Interviewer: The target is a DM10 domain-containing protein from Phlebotominae, with this sequence: MQAINDPEKLIFVALAETDGGLEKRIFLHFYCHDNSIEMIDEKTRKPFLRRIRVDHLTKKDFYVGSRLLIFGRNINIIDYGDSKTKKEL

The starting antibody Fv, its heavy (HC) and light (LC) chains each numbered sequentially, is: VH: EVQLVQSGAEVKKPGASVKVSCKASGYTFTDYVMHWVRQAPGQGLEWIGGIRPLWDQTFYRRKFQGRVTMTADTSTSTVYMELSSLRSEDTAVYYCAREMSIFQIGMDYWGQGTLVTVSS VL: DVQVTQSPSSLSASVGDRVTITCRSSQSSHDISNPSYLSWYLHKPGKAPQLLIYEFDARASGVPDRFSGSGSGTDFTLTISSLQPEDFATYYCQQYFGNTYTFGQGTKVEIK

Predicted structure:
């Protein structure tokens, strides 16, 4: 039996740089079929970034240890967000 | 000051198309999603779709897929919404509305509205 | 399809009354894999809609503190703690889910 979510969605935990220089824990979703991402504040469950395509990034850029610059914010991927993503990578 | 100024009222016959414009000022046009929302007489608000001008990235409500086209002209900071194959139930006031940022979800600035009337 | 239902469809109230409007969605806000967010708008005839509350409970800039949002999961509430003359309007909740937006059917707040 296969769980039906948006196919080939990868979920990570990341640290995002805030305006004050502090880091915030977020969930990062990467949608493989259209190269879009969204980010959710882990604590508040509010959006950190709405789902938007990022044409300069592809699936290869998303792995634990990756350091990305996304719309002017430094995003450091620190962990897998679910077991499915961990198995696939 | 953020301002969204829409084109004037339109009267169309069934089967025709209409193109409504929304000229933005007071912010970096390409950084923000622009939405279109309508209200038919006696009805509530209905979201049609949106566009991010930077890459002409669009997303439409399924109901309007195939009938709506949204475009952006960055040189004039203007978003357009074209709705084709018009029916009488498309009679409505059409609003453009800006998403407050790519980091937050909410439509914080709205145009004045454009009445589109579809009648025989 | 996400369904968003407001209650009541209309109400009559007096200046100074506490007003509550509820919004129920078929899509839970607790699902991290499929995130959703709820907003509230005010709409008066002949005027553009106005954002009141975004992201469940955050008050938009310039919105008086008598407006508050609460709730989670599938059930959300807009509260006006002391209704003012300018608050007679139609109120809409709106859910964001899957890059789409769905408005509730509206709640008309009328002067008694």
């Amino acid at each position: 039996m296969q769980a039906i979510n948006d196919p080939e969605k990868l979920i990570f935990v990341a640290l995002a740089e805030t305006d004050g220089g502090l880091e915030k824990r977020i969930f990062l979703h990467f949608y493989c079929h259209d190269n879009s991402i969204e980010m959710i504040d882990e604590k508040t469950r509010k959006p950190f970034l709405r789902r938007i395509r990022v044409d300069h990034l592809t699936k290869k850029d998303f792995y634990v240890g990756s350091r990305l610059l996304i719309f002017g914010r430094n995003i450091n991927i620190i962990d897998y967000g679910d077991s499915k993503t961990k198995k696939e990578l | 000051e953020v301002q969204l100024v829409q084109s004037g009222a339109e009267v169309k016959k069934p089967g025709a198309s209409v193109k409504v414009s929304c000229k933005a000022s007071g912010y970096t046009f390409t950084d923000y999603v622009m939405h279109w929302v309508r209200q038919a007489p006696g009805q509530g608000l209905e979201w049609i779709g949106g566009i991010r001008p930077l890459w002409d990235q669009t997303f439409y409500r399924r109901k309007f897929q195939g009938r709506v086209t949204m475009t952006a002209d960055t040189s004039t900071s203007t978003v357009y919404m074209e709705l084709s194959s018009l029916r009488s139930e498309d009679t409505a006031v059409y609003y453009c509305a800006r998403e407050m940022s790519i980091f937050q979800i909410g439509m914080d600035y709205w145009g004045q509205g454009t009445l589109v009337t579809v009648s025989s | 399809d996400v369904q968003v239902t407001q209650s009541p469809s209309s109400l009559s109230a007096s200046v100074g009354d506490r007003v509550t409007i509820t919004c129920r969605s078929s899509q839970s806000s607790h699902d991290i894999s499929n995130p959703s967010y709820l907003s509230w708008y005010l709409h008066k005839p002949g005027k553009a809609p106005q954002l009141l509350i975004y992201e469940f409970d955050a008050r938009a800039s310039g919105v008086p503190d008598r407006f508050s949002g609460s709730g989670s999961g599938t059930d959300f509430t807009l509260t006006i703690s002391s209704l003012q003359p300018e608050d007679f309007a139609t109120y809409y909740c709106q859910q964001y889910f899957g890059n789409t937006y769905t408005f509730g059917q509206g709640t008309k707040v009328e002067i008694k």

Designer: All structures and binding effects here are computed, and confirming them would take experiments.

Interviewer: Round one is LC I32→Q/Y101→Q. What does it do?

Designer: In CDR-L1, I32 rests against target F27 and R45, its backbone hydrogen-bonding to target H29. In CDR-L3, Y101 hydrogen-bonds to target R50. The pair is predicted to diminish binding, so the start remains our template, the design to beat. No reliable pose emerges, though glutamine may suit the aromatic F27 less than isoleucine does.

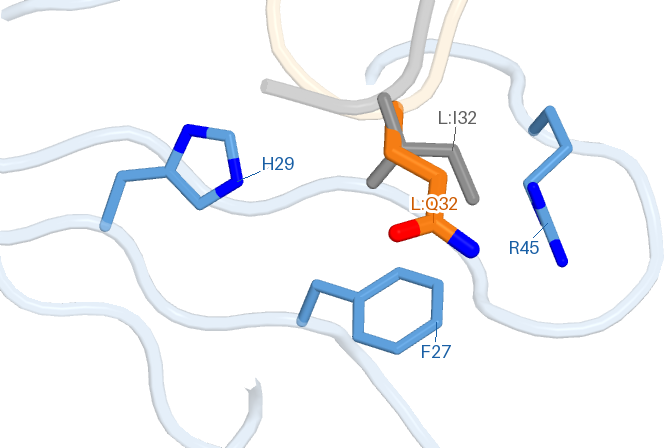
LC I32→Q near target F27, H29 and R45, with the old side chain gray, the new one orange and target residues blue. Throughout, dashed lines are the polar contacts of just the one model drawn; the description keeps to bonds found in a majority of the models.

Interviewer: What about HC F103→L with LC N99→E?

Designer: HC F103, in CDR-H3, lies against target L49 and R73, while LC N99 hydrogen-bonds to target R50 and touches R51. This comes out behind in the prediction. An acid beside arginines sounds attractive, but the placement is uncertain and neither mutation can be singled out.

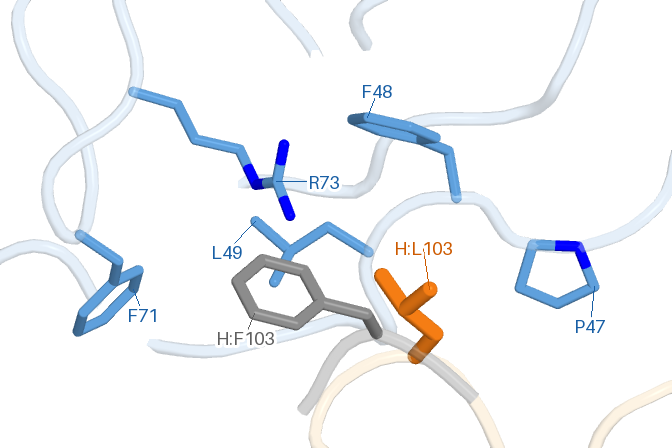
HC F103→L beside target L49, F71 and R73.

Interviewer: And HC I102→W with LC D57→W?

Designer: HC I102 nestles among target L49, I52 and F71 and pairs backbones with R50. LC D57, in CDR-L2, forms a salt bridge with target K46. The mutations are predicted to be very harmful. Without a trustworthy structure, I can only suspect crowding of the hydrophobic patch and a lost charge pair.

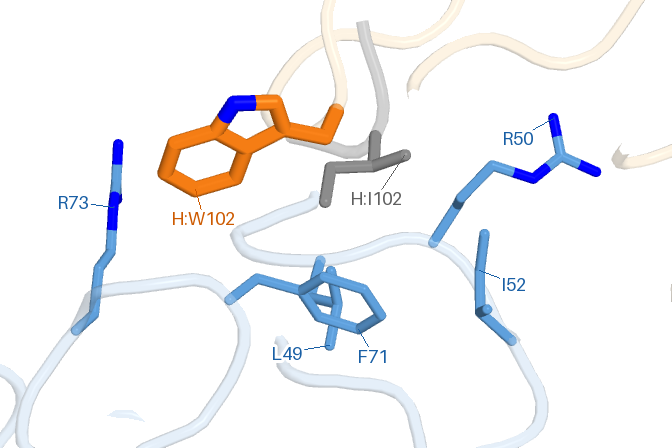
HC I102→W, overlaid on the template's pose, near target L49, I52 and F71.

Interviewer: How does HC F103→R with LC Y96→R fare?

Designer: HC F103 contacts target L49 and R73, whereas LC Y96 only grazes target R50 and R51. The variant comes out far behind in the prediction. Its pose is unresolved, but adding positive charges near target arginines plausibly causes repulsion.

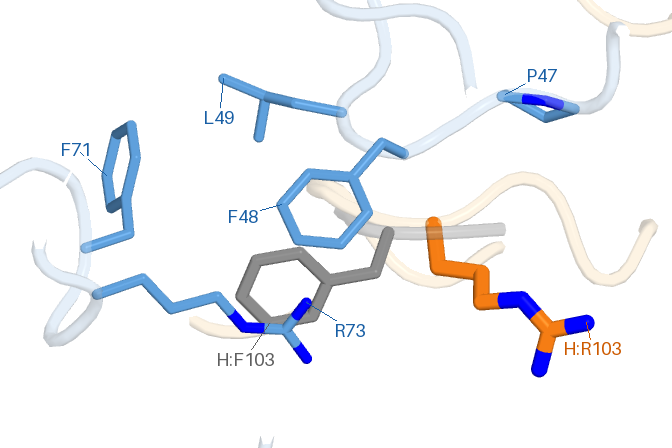
HC F103→R near target L49, F71 and R73.

Interviewer: Round five is LC Y101→T alone.

Designer: That replaces the tyrosine bonded to target R50, and it is predicted to diminish binding. There is no dependable pose, though threonine is probably too short to reach the arginine, and nothing is added to compensate.

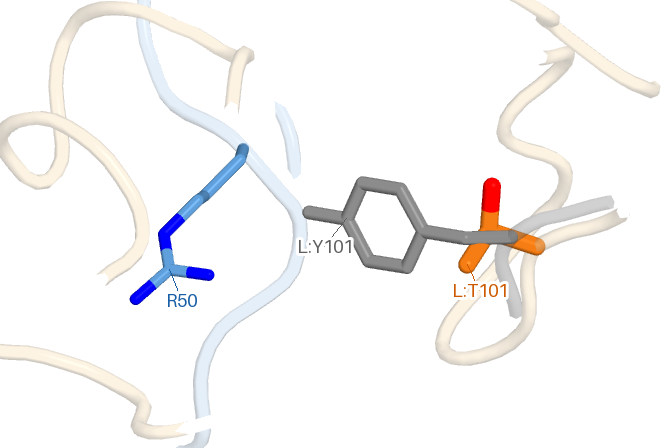
LC Y101→T beside target R50.

Interviewer: What happens with HC W55→N?

Designer: This CDR-H2 tryptophan leans on target R53 and F71. Asparagine comes out ahead in the prediction and enters the template. Its backbone now hydrogen-bonds to R53, suggesting that a smaller, polar residue lets the loop settle better against the target.

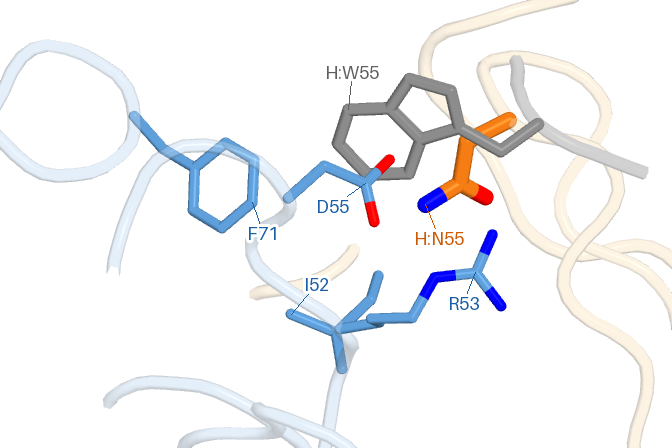
HC W55→N among target I52, R53, D55 and F71.

Interviewer: On that template, what of HC F103→H with LC Y101→D?

Designer: HC F103 now touches target L49, F71 and R73, and LC Y101 still bonds to target R50. The combination is predicted to be harmful. The aspartate gains a salt bridge to R50, but the histidine shifts to target F48, and HC I102 loses target I52 and F71. Lost hydrophobic packing may outweigh the new contacts.

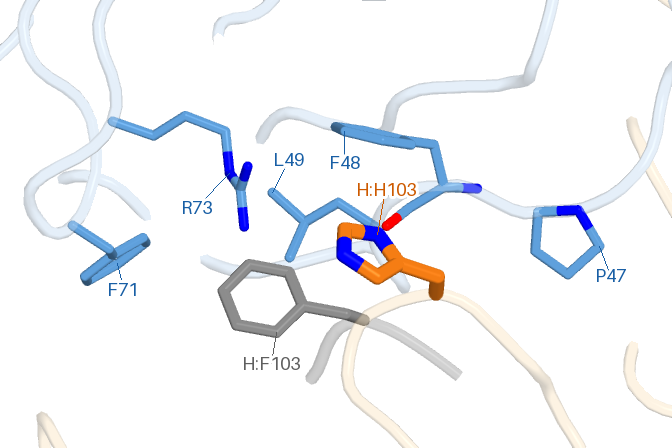
HC F103→H near target F48, L49, F71 and R73.

Interviewer: Round eight brings LC I32→P/S33→Y.

Designer: LC I32 meets target F27, R45 and H29, and the backbone of LC S33 bonds to target K9. This pair comes out behind in the prediction. Tyrosine keeps that bond and reaches target I11, G81 and D82. However, proline, which has no backbone NH, loses the H29 bond, and LC P35 leaves target E38. The loop may struggle to accommodate both changes.

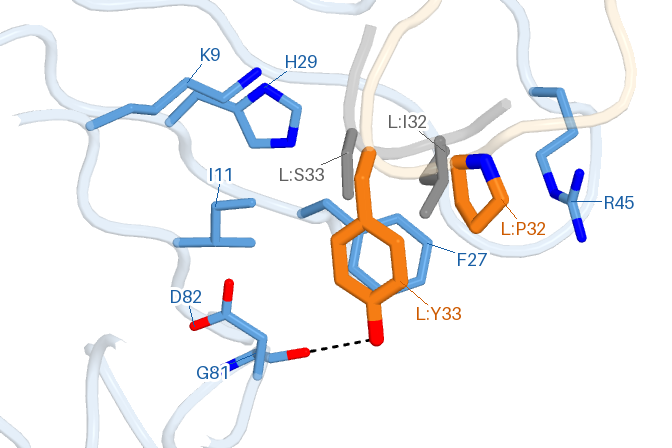
LC I32→P/S33→Y with target K9, I11, F27, H29, R45 and D82.

Interviewer: What does HC I105→H do?

Designer: This CDR-H3 isoleucine sits against target P47 and R50. Histidine is predicted to diminish binding sharply. No clear pose results, but a polar, flat ring may fit poorly where a branched hydrocarbon meets proline.

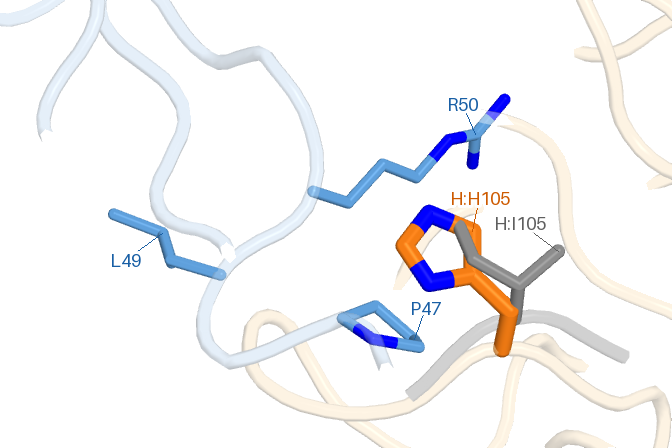
HC I105→H beside target P47, L49 and R50.

Interviewer: And HC N55→K with LC P35→Y?

Designer: HC N55 bonds through its backbone to target R53, and LC P35 lies on the target's strands at H29, E38 and I40. In the prediction, this comes out far behind. The geometry is uncertain: lysine might repel R53, or tyrosine might be too large for proline's place.

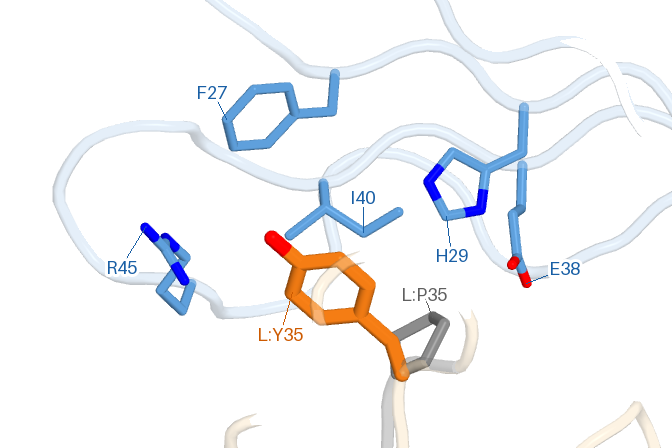
LC P35→Y near target H29, E38 and I40.

Interviewer: How about LC H30→D/S33→K?

Designer: In this template LC H30 merely brushes target R45, and LC S33 has its backbone bond to target K9. Together they are predicted to boost binding, and both carry forward. The aspartate's backbone bonds to R45, while lysine keeps the K9 bond and adds contact with target I11, although HC I105 slips off target R50. Either an acid near R45 or the added packing could be responsible.

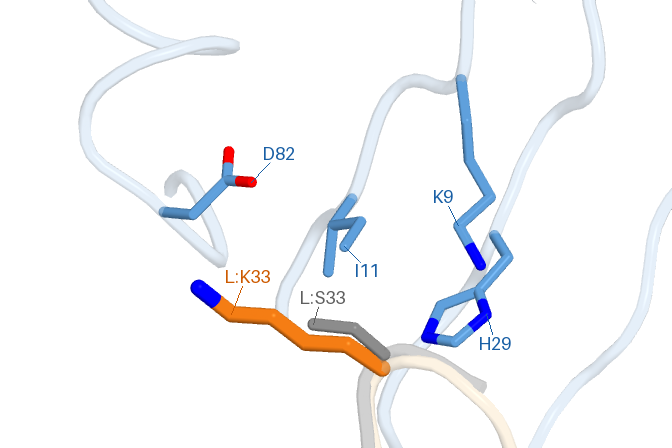
LC S33→K among target K9, I11, H29 and D82.

Interviewer: Round twelve is HC R52→K/I102→F.

Designer: Both original residues touch target I52 and F71. HC R52 also bonds to the backbone of target R53, and HC I102 meets target L49 and R50. The pair is predicted to be strongly harmful, with no settled pose. As with tryptophan, an aromatic at HC 102 may be too bulky, though neither is tested alone.

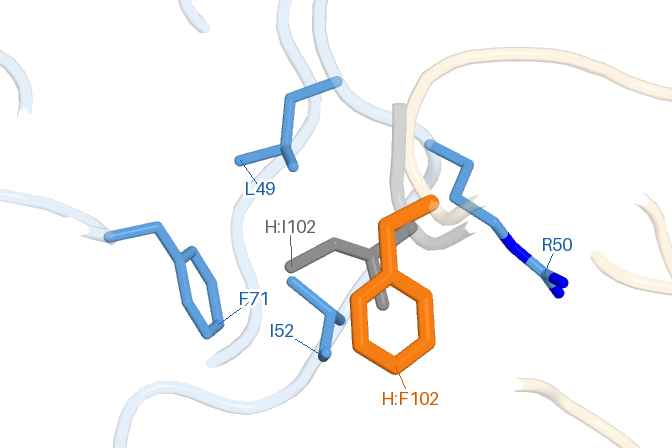
HC I102→F beside target L49, R50, I52 and F71.

Interviewer: What about LC D57→P by itself?

Designer: The aspartate pairs with target K46, and proline comes out behind in the prediction. It makes no lasting target contact. HC I105 regains target R50, while HC F103 loses target F71. The missing salt bridge is the likeliest cost, though proline may also distort the loop.

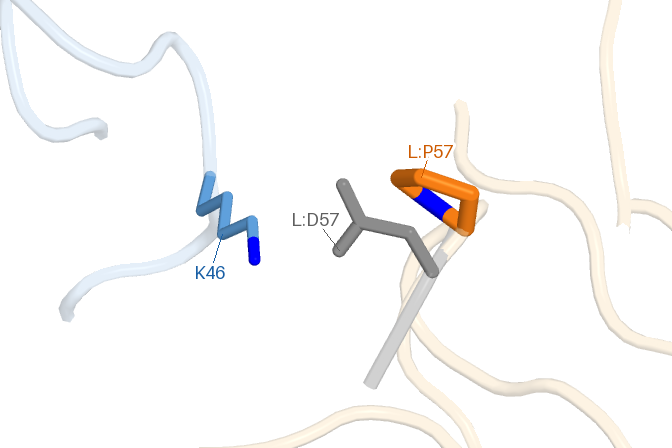
LC D57→P beside target K46.

Interviewer: And HC F103→L with LC E55→G?

Designer: HC F103 covers target L49, F71 and R73, and LC E55 rests along target K46 and P47. These mutations are predicted to diminish binding greatly. No pose is reliable enough to show why, but both shrink contacting side chains, and glycine may loosen CDR-L2.

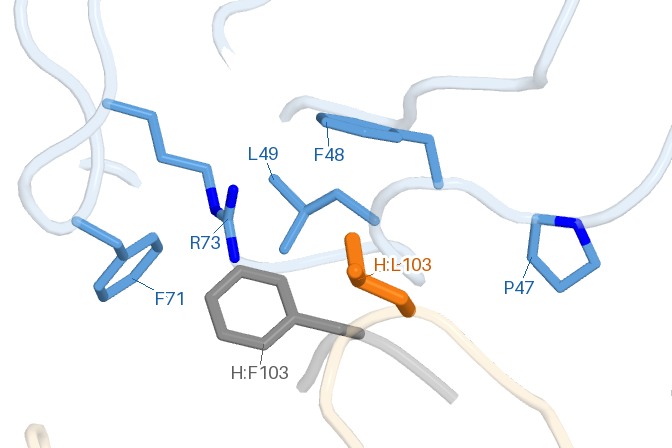
HC F103→L near target F48, L49, F71 and R73.

Interviewer: What comes of HC R52→F with LC A58→D?

Designer: HC R52 contacts target I52, F71 and the R53 backbone, while LC A58 has no consistent partner. This comes out far ahead in the prediction and becomes the template. Phenylalanine keeps I52 and F71, and aspartate adds a salt bridge to target K46. Elsewhere, HC N55 bonds to the R53 backbone, HC F103 reaches target F48, and LC K33 pairs with target D82. Both mutations plausibly suit this basic surface by making the binder less positive, but their shares can't be separated.

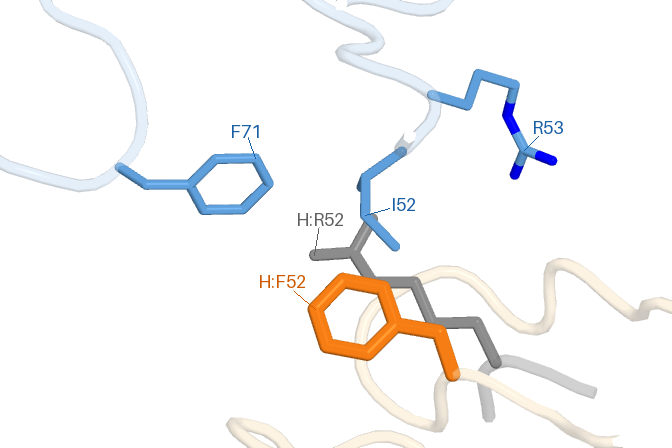
HC R52→F beside target I52, R53 and F71.

Interviewer: Round sixteen combines HC I102→V with LC I32→P.

Designer: HC I102 touches target L49, I52 and F71, and LC I32 now touches target F27, I40 and R45. The pair is predicted to be harmless, without gain, so the template stays. Valine keeps the backbone bond to target R50 and loses I52, which HC F59 picks up. Proline gives up I40, but may be tolerated because this template already lacks the bond to target H29.

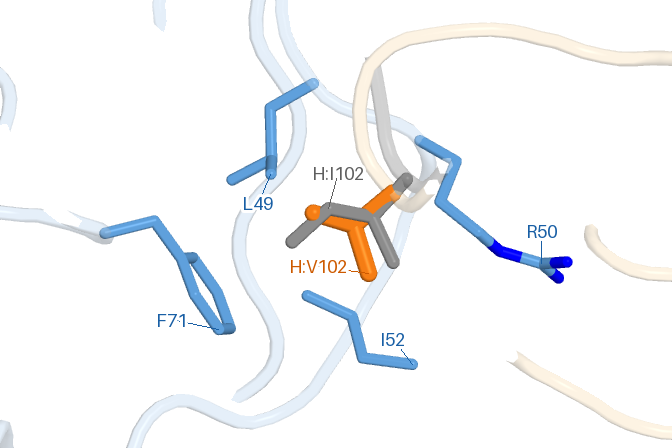
HC I102→V among target L49, R50, I52 and F71.

Interviewer: What does LC K33→L change?

Designer: The lysine contacts target K9 and I11 and forms a salt bridge with D82. Leucine comes out about level in the prediction and isn't adopted. It retains the K9 backbone bond and I11 packing, so the salt bridge seems to add little.

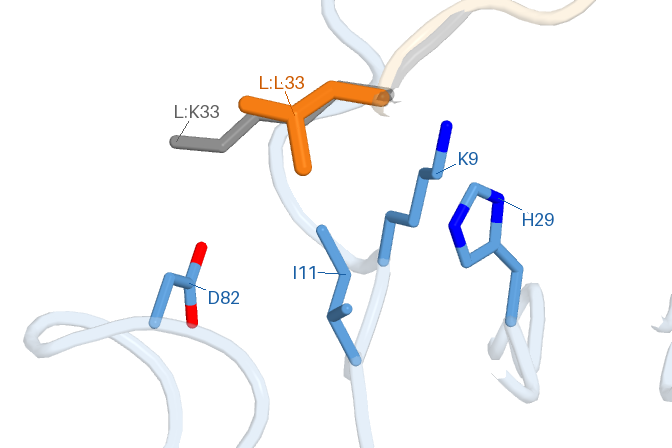
LC K33→L near target K9, I11 and D82.

Interviewer: And HC Q57→W with LC Y101→Q?

Designer: HC Q57 lies against target R53 and bonds to its backbone, and LC Y101 bonds to target R50. Predicted binding is about unchanged, and the template stands. Tryptophan spreads over target S36, R51, I52 and R53, while the new glutamine hardly reaches R50. Gains may offset losses, although contacts also shift elsewhere.

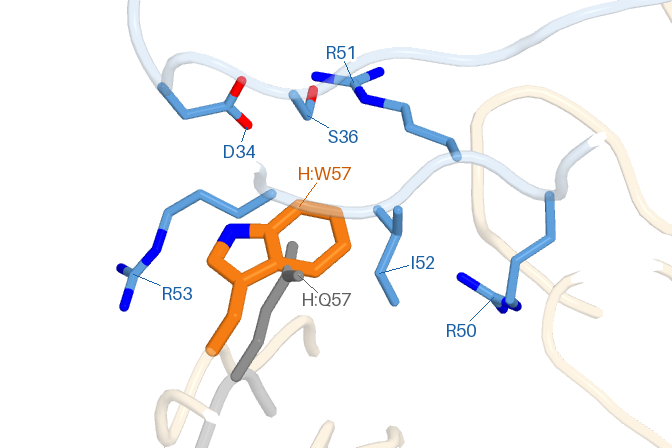
HC Q57→W beside target S36, R51, I52 and R53.

Interviewer: Which design is best overall?

Designer: The round fifteen template, carrying HC R52→F/W55→N and LC H30→D/S33→K/A58→D. It comes out far ahead of the start in the prediction, with a confidently modelled interface.

Its sequence is: VH: EVQLVQSGAEVKKPGASVKVSCKASGYTFTDYVMHWVRQAPGQGLEWIGGIFPLNDQTFYRRKFQGRVTMTADTSTSTVYMELSSLRSEDTAVYYCAREMSIFQIGMDYWGQGTLVTVSS VL: DVQVTQSPSSLSASVGDRVTITCRSSQSSDDIKNPSYLSWYLHKPGKAPQLLIYEFDDRASGVPDRFSGSGSGTDFTLTISSLQPEDFATYYCQQYFGNTYTFGQGTKVEIK

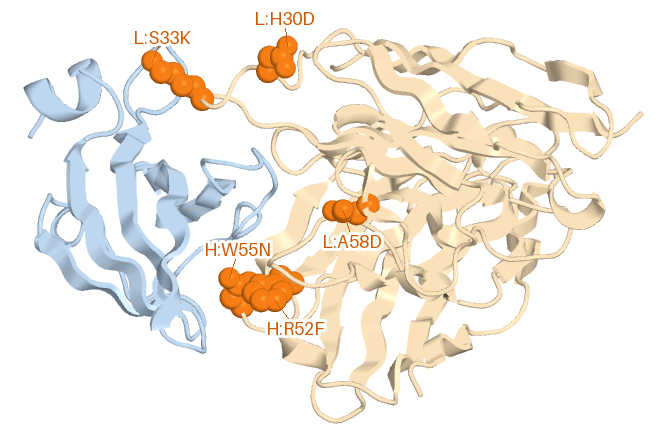
The whole final complex, with the target pale blue, the binder pale orange and side chains that differ from the start as orange spheres.

Interviewer: So what does this target want from a binder?

Designer: The predictions favor hydrophobic cover for target L49, I52 and F71: phenylalanine at HC 52 and 103, and a compact isoleucine or valine at HC 102, whose backbone pairs with target R50. They prefer isoleucine to histidine at HC 105, against target P47, and asparagine to tryptophan at HC 55, beside target R53.

Around that core, they favor acidic and polar partners for the target's basic loop. Aspartates at LC 57 and 58 meet target K46, while HC E99, LC N99 and LC Y101 hold target R50. In CDR-L1, proline at 35 fits against the target's strands, and either lysine or leucine at 33 reaches target I11.

They disfavor removing LC D57, or shortening LC Y101 without compensation. On the weaker evidence of paired mutations, they also disfavor aromatics at HC 102 or LC 35, replacing HC F103, and adding positive charge near target R50, R53 and R73.